# Side-chain replacements in a minibinder against ribonuclease P protein

The target is the protein component of ribonuclease P from Gammaproteobacteria.

Target sequence: MNQLQDFRFRKSQRLLTSGNYSAVFDDAQIKASHPHFLILASPNAATHARLGLVIAKKNVRHAVDRNRLKRLIRETFRGKQHQMPAIDAIVLARRGSDQLNNRETAKILDKLWERVAKKANNPNPQQRNESRSRPK

Starting minibinder: PPNVSDAEADRIQNRYLPIIKKAFEAVEYLDGILQRLGPGEYRARRRVKRLIRRLERIEERAVRIFRMYD

A model of the two together, with the target as the first chain:
């Protein structure tokens, strides 16, 4: 058991105030998107990464699905948090996010968190902004 | 998606983030009003729901454009 790292999702890891949430939107230096999820993040003044969830009823109609997605987002974030610097990240669930099973959803989120971590750990914004092909 | 540099894509995405934010905030505010309205306040509830739907369409369009440049 890897007990040297705390993988629990603690209250201090939650982005609980509107000020923190608004600051991420206003200064989203890190962006990662998928048809079903959008992650925005910015550096914070804390000592660890924090997570905010935006799972609107209009996008995820049933409460059971909203709760399932909350757990999956928190679990995948918890698994990647020690690979990230101190950032505030918000995850917005989009239409269609409730159509996927747990395995598919976790794979998507793991890839998105990997992209976030890579971008957050790159201190040279010029290199992060180099040209790239975009998938169809 | 358009064939643009990462810097140009980032600039376009930054133009649409304020629209997404404002639409999200407006929907949260109106949803709060809707929660405070009683079930018998049919006219007020209908009007608030209509405004919410309009803002959701604006947000959806802005997010679609944002994703084109990711």
């Amino acid at each position: 058991m890897n007990q040297l790292q705390d993988f629990r999702f603690r209250k201090s890891q939650r982005l609980l105030t509107s000020g923190n949430y608004s600051a991420v939107f206003d200064d989203a230096q890190i962006k990662a998107s998928h048809p079903h999820f959008l992650i925005l993040a910015s550096p914070n003044a804390a000592t660890h990464a924090r997570l905010g969830l935006v799972i609107a009823k209009k996008n995820v109609r049933h409460a059971v699905d909203r709760n399932r997605l909350k757990r999956l987002i928190r679990e995948t974030f918890r698994g990647k948090q020690h690979q990230m610097p101190a950032i505030d990240a918000i995850v917005l669930a989009r239409r269609g996010s409730d159509q996927l099973n747990n395995r598919e959803t976790a794979k998507i989120l793991d890839k998105l968190w990997e992209r976030v971590a890579k971008k957050a750990n790159n201190p040279n914004p010029q290199q992060r902004n180099e040209s790239r092909s975009r998938p169809k | 998606p358009p064939n643009v540099s990462d810097a140009e894509a980032d600039r376009i995405q930054n133009r649409y983030l304020p629209i997404i934010k404002k639409a999200f905030e407006a929907v949260e505010y109106l949803d709060g009003i809707l929660q405070r309205l009683g079930p018998g306040e049919y006219r007020a509830r209908r009007r608030v729901k209509r405004l919410i739907r309009r803002l959701e369409r604006i947000e959806e369009r802005a997010v679609r454009i944002f994703r084109m440049y990711d």

All structures and binding changes here are computed rather than measured, by a model that scores predicted interfaces.

## Mutant 1: isoleucine in place of Lys21

Binder Lys21 hydrogen-bonds to target Ser22, rests against Ser22 and Phe25, and forms a salt bridge with Asp26. What does isoleucine do here?

Prediction: Modelled affinity decreases, and the starting design remains the template, the best design so far. No reliable pose emerges, but this template may depend on the lysine's polar contacts.

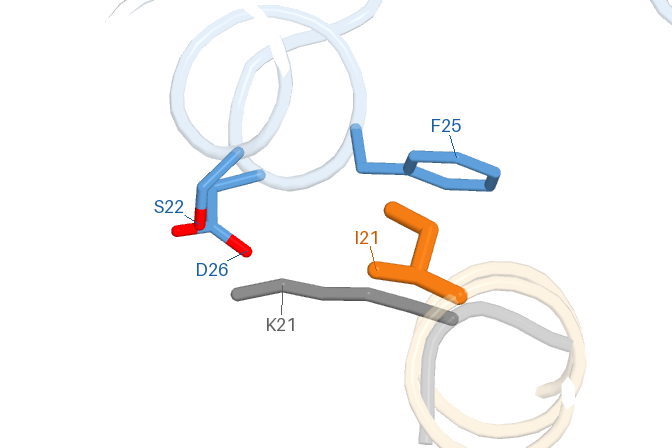
Isoleucine (orange) in place of Lys21 (gray), overlaid on the template's pose, with target Ser22, Phe25 and Asp26 (blue). Dashes in these pictures mark polar contacts in a single prediction; the text follows the consensus of the predictions, so the two can differ.

## Mutant 2: proline in place of Asp6

Asp6, early in the binder's first helix, forms a salt bridge with target Arg132. How does proline compare?

Prediction: Predicted binding is stronger, and Pro6 joins the template. It makes no lasting target contact, so contacts do not explain the gain. Proline may suit the start of the helix.

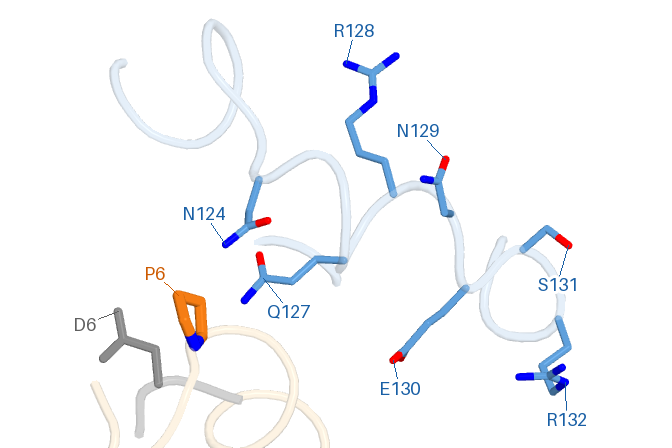
Proline in place of Asp6, with target Asn124 and Gln127 through Arg132.

## Mutant 3: glycine in place of Val63

Val63, in the binder's second helix, lies against target Arg94. What follows from a glycine replacement?

Prediction: The mutant is inferior by the score, so Val63 stays. Its pose is uncertain; glycine probably sacrifices packing and loosens the helix.

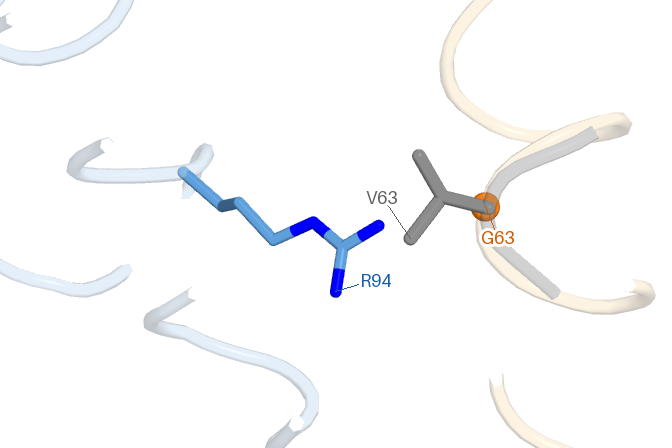
Glycine in place of Val63, with target Arg94.

## Mutant 4: asparagine in place of Lys21

Binder Lys21 still engages target Ser22, Phe25 and Asp26. How does asparagine fare?

Prediction: Predicted binding is far weaker, with no dependable pose, and the template stands. Short and neutral, asparagine probably reproduces neither lysine's salt bridge nor its packing.

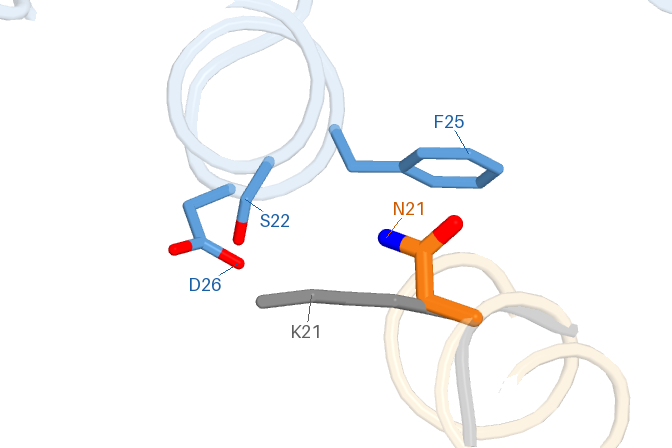
Asparagine in place of Lys21, overlaid on the template's pose, with target Ser22, Phe25 and Asp26.

## Mutant 5: isoleucine in place of Lys21

With Pro6 now in the binder, what happens when isoleucine replaces the lysine contacting target Ser22, Phe25 and Asp26?

Prediction: Computed affinity decreases sharply, and lysine is retained. The binder cannot be placed reliably, suggesting that this template also relies on those polar contacts.

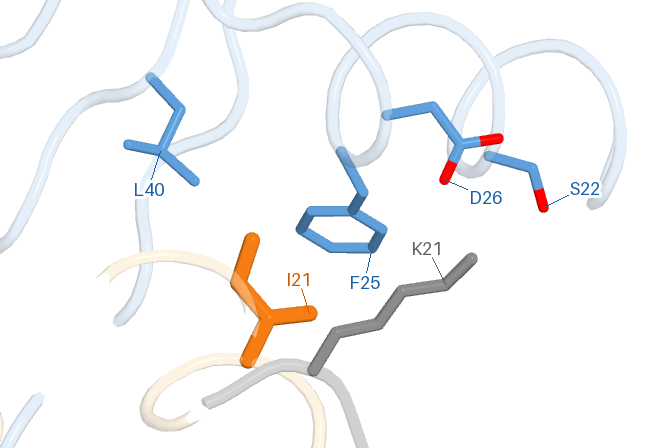
Isoleucine in place of Lys21, with target Ser22, Phe25, Asp26 and Leu40.

## Mutant 6: lysine in place of Leu17

Leu17, in the binder's first helix, nestles against target Phe25 and Leu40. What is lysine's effect?

Prediction: It is expected to reduce affinity greatly, so Leu17 stays. No clear pose results, plausibly because burying a charge against these nonpolar residues is costly.

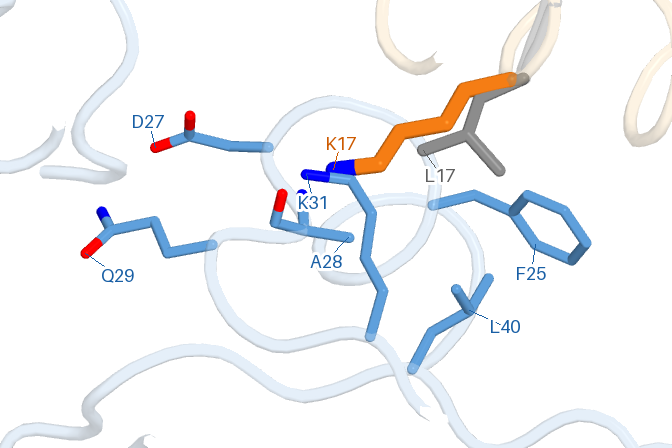
Lysine in place of Leu17, overlaid on the template's pose, with target residues including Phe25, Lys31 and Leu40.

## Mutant 7: phenylalanine in place of Glu25

Glu25, in the binder's first helix, only grazes target Ser22. How does phenylalanine compare?

Prediction: Predicted affinity increases, and this mutant becomes the template. The new ring meets the target's own Phe25, which binder Ile20 stops touching, while binder Phe24 gains contact with target Ala56 and Leu92. Better coverage of this nonpolar surface is the likely benefit.

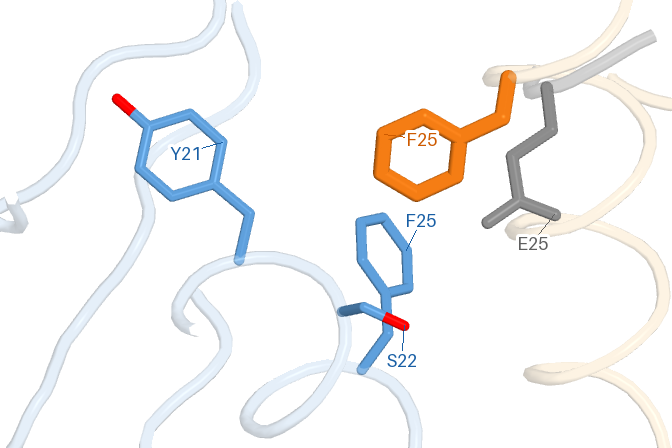
Phenylalanine in place of Glu25, with target Tyr21, Ser22 and Phe25.

## Mutant 8: methionine in place of Phe66

Phe66, in the binder's second helix, covers target Lys31, Ser33 and Leu38. What does methionine do?

Prediction: Modelled binding is weaker, and Phe66 is kept. Methionine touches only target Lys31. Elsewhere, binder Phe24 loses target Leu92, and binder Val27 loses target Lys58. A broad, rigid ring seems to fill this site better than a flexible chain.

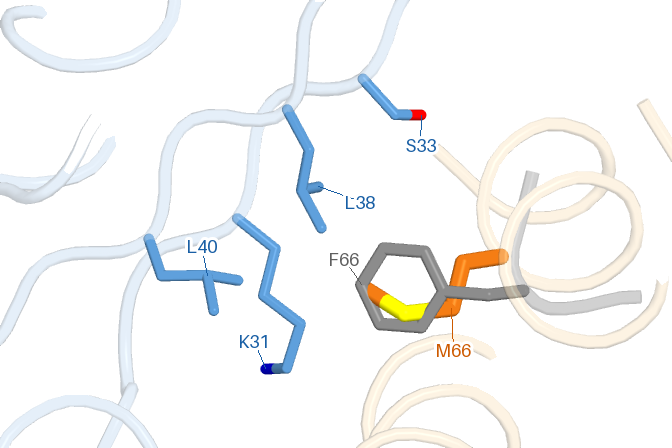
Methionine in place of Phe66, with target Lys31, Ser33, Leu38 and Leu40.

## Mutant 9: glutamine in place of Lys21

Binder Lys21 retains its contacts with target Ser22, Phe25 and Asp26. How does glutamine perform?

Prediction: It is far inferior by the score and is set aside. There is no trustworthy pose; like asparagine, it may offer neither the charge for target Asp26 nor enough nonpolar surface for target Phe25.

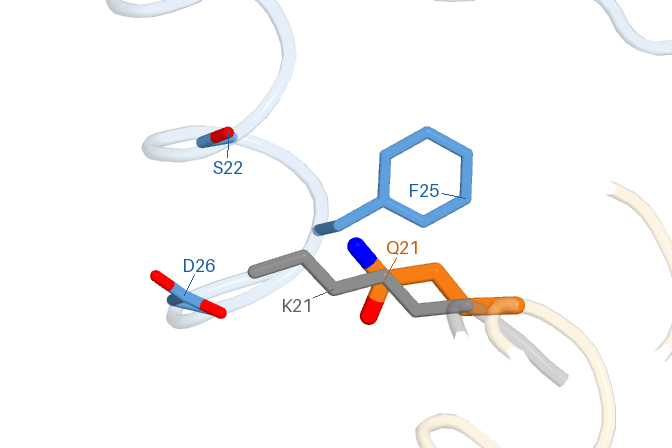
Glutamine in place of Lys21, with target Ser22, Phe25 and Asp26.

## Mutant 10: proline in place of Leu17

Binder Leu17 now rests on target Leu40. What happens with proline?

Prediction: Predicted binding is much weaker, leaving the template unchanged. Proline touches target Phe25 and Leu40, and binder Phe66 also reaches Leu40. However, binder Lys21 loses its hydrogen bond to target Ser22, and binder Phe24 and Phe25 part from target Leu92 and Phe25, respectively. A mid-helix proline probably distorts this binding face.

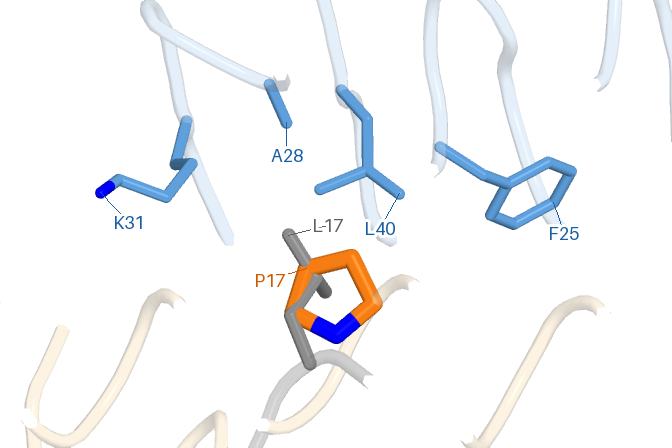
Proline in place of Leu17, with target Phe25, Ala28, Lys31 and Leu40.

## Mutant 11: serine in place of Gln13

Gln13, in the binder's first helix, leans on target Lys31. How does serine compare?

Prediction: Computed affinity decreases greatly, so Gln13 stays. Serine scarcely reaches target Lys31. Binder Phe24 and Asp70 lose packing with target Ala56 and Ser33, respectively, and binder Glu60 loses its salt bridge to target Arg95. Glutamine's length may help seat the whole binder.

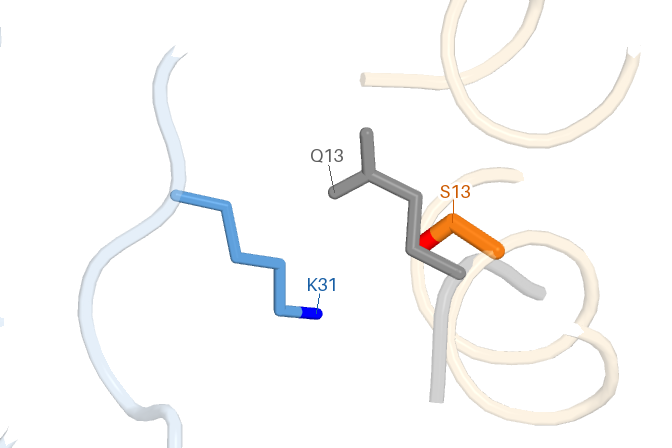
Serine in place of Gln13, with target Lys31.

## Mutant 12: aspartate in place of Glu60

Glu60, in the binder's second helix, forms salt bridges with target Arg94 and Arg95. What does the shorter acid do?

Prediction: It is expected to enhance affinity greatly, and Asp60 enters the template. These bridges persist, binder Phe25 reaches target Val54, and binder Glu28 hydrogen-bonds to the backbone of target Lys57 and Lys58. Binder Glu59 loses its bridge to target Lys58, and binder Asp70 its packing against target Ser33. The shorter side chain may let the binder settle more favorably against the target's loops.

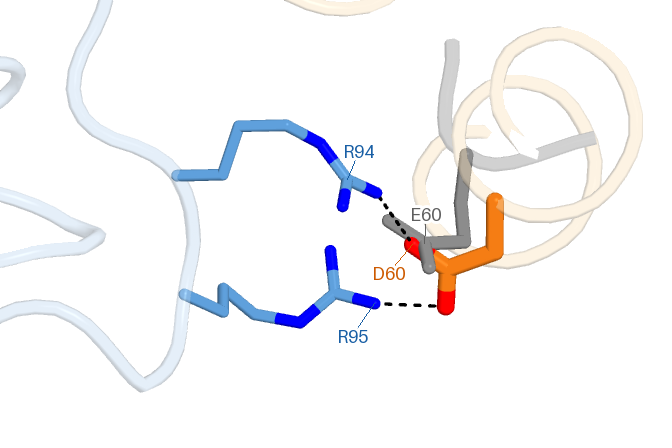
Aspartate in place of Glu60, with target Arg94 and Arg95.

## Mutant 13: leucine in place of Lys21

Binder Lys21 hydrogen-bonds to target Ser22, touches Phe25 and pairs with Asp26. How does leucine fare?

Prediction: The mutant is superior by the score and becomes the template. Leucine lies against target Phe25 and Leu40, and binder Glu56 gains a backbone hydrogen bond with target Arg95. In this template, nonpolar packing apparently outweighs the lost polar contacts.

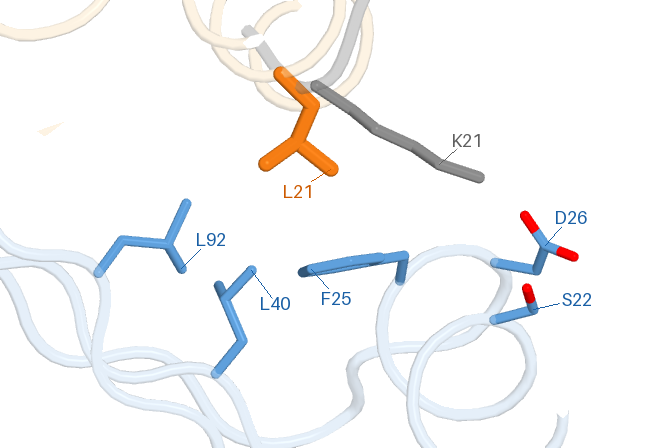
Leucine in place of Lys21, with target Ser22, Phe25, Asp26, Leu40 and Leu92.

## Mutant 14: phenylalanine in place of Glu28

Glu28, in the binder's first helix, touches target Ala56 and hydrogen-bonds to the backbone of Lys57 and Lys58. What is phenylalanine's effect?

Prediction: Predicted affinity is about the same, and Glu28 stays. The ring contacts target Ala56, Lys58 and Asn59, while binder Phe24 loses Ala56. New packing may offset the missing hydrogen bonds.

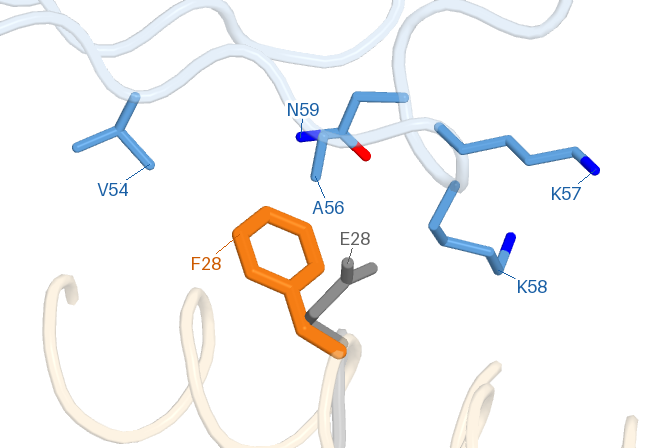
Phenylalanine in place of Glu28, with target Val54 and Ala56 through Asn59.

## Mutant 15: isoleucine in place of Glu28

What if isoleucine replaces the same binder glutamate, beside target Ala56, Lys57 and Lys58?

Prediction: The mutant is comparable by the score, so the template stands. Isoleucine touches target Ala56, which binder Phe24 loses, and binder Phe25 gains target Leu92. Again, gains and losses seem to balance.

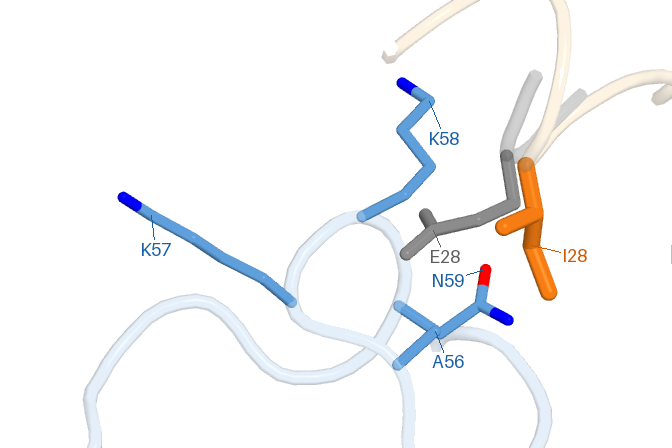
Isoleucine in place of Glu28, with target Ala56 through Asn59.

## Mutant 16: lysine in place of Leu17

Binder Leu17 still contacts target Leu40. How does lysine fare now that the binder carries Leu21?

Prediction: Modelled binding is far weaker, and Leu17 remains. The pose is again uncertain, consistent with a site unsuited to charge.

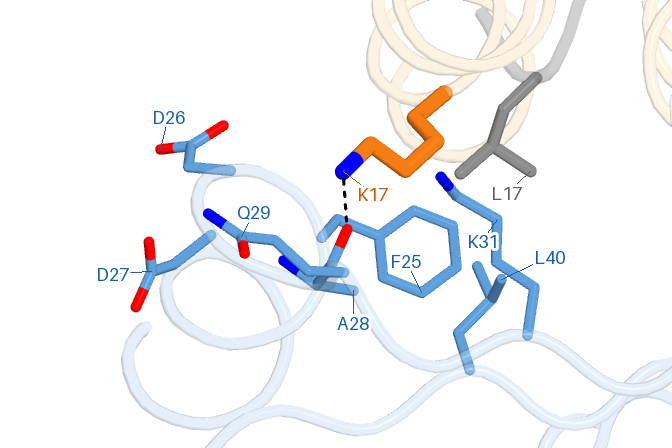
Lysine in place of Leu17, with target residues including Phe25, Lys31 and Leu40.

## Mutant 17: isoleucine in place of Leu21

Binder Leu21 sits against target Phe25 and Leu40. How does its isomer compare?

Prediction: Computed affinity is essentially unchanged, and Leu21 is kept. Isoleucine contacts only target Phe25. Since it fared poorly in earlier templates, the intervening replacements probably made a nonpolar residue acceptable here, though neither is isolated as the cause.

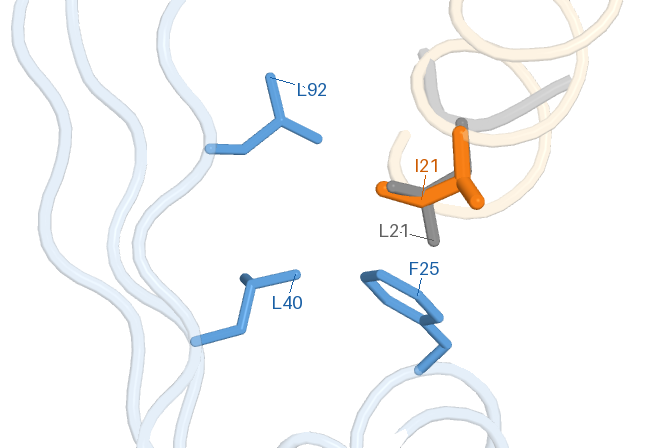
Isoleucine in place of Leu21, with target Phe25, Leu40 and Leu92.

## What the target wants from a binder

Mutant 13 is the best overall. It carries Pro6, Leu21, Phe25 and Asp60, and its predicted binding is far stronger than the starting design's.

Final sequence: PPNVSPAEADRIQNRYLPIILKAFFAVEYLDGILQRLGPGEYRARRRVKRLIRRLERIEDRAVRIFRMYD

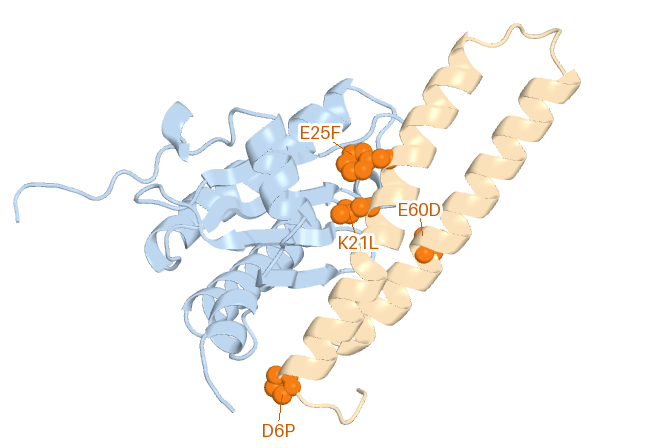
The final complex, with the target pale blue, the binder pale orange and the replaced side chains as orange spheres.

On the binder's first helix, the predictions favor a nonpolar face of Leu17, Leu21, Phe24 and Phe25 over target Phe25, Leu40, Val54, Ala56 and Leu92, with binder Gln13 reaching target Lys31. Binder position 21 depends on context: lysine leads in earlier templates, whereas leucine or isoleucine suits the final one. Position 28 tolerates acidic or nonpolar side chains, and position 6 favors proline without a steady contact.

On the second helix, they favor a short acid at 60 for target Arg94 and Arg95, valine at 63 against Arg94, and an aromatic ring at 66 over target Lys31, Ser33 and Leu38.

They disfavor lysine or proline at binder position 17, neutral amides at 21 in the templates tried, serine at 13, glycine at 63 and methionine at 66.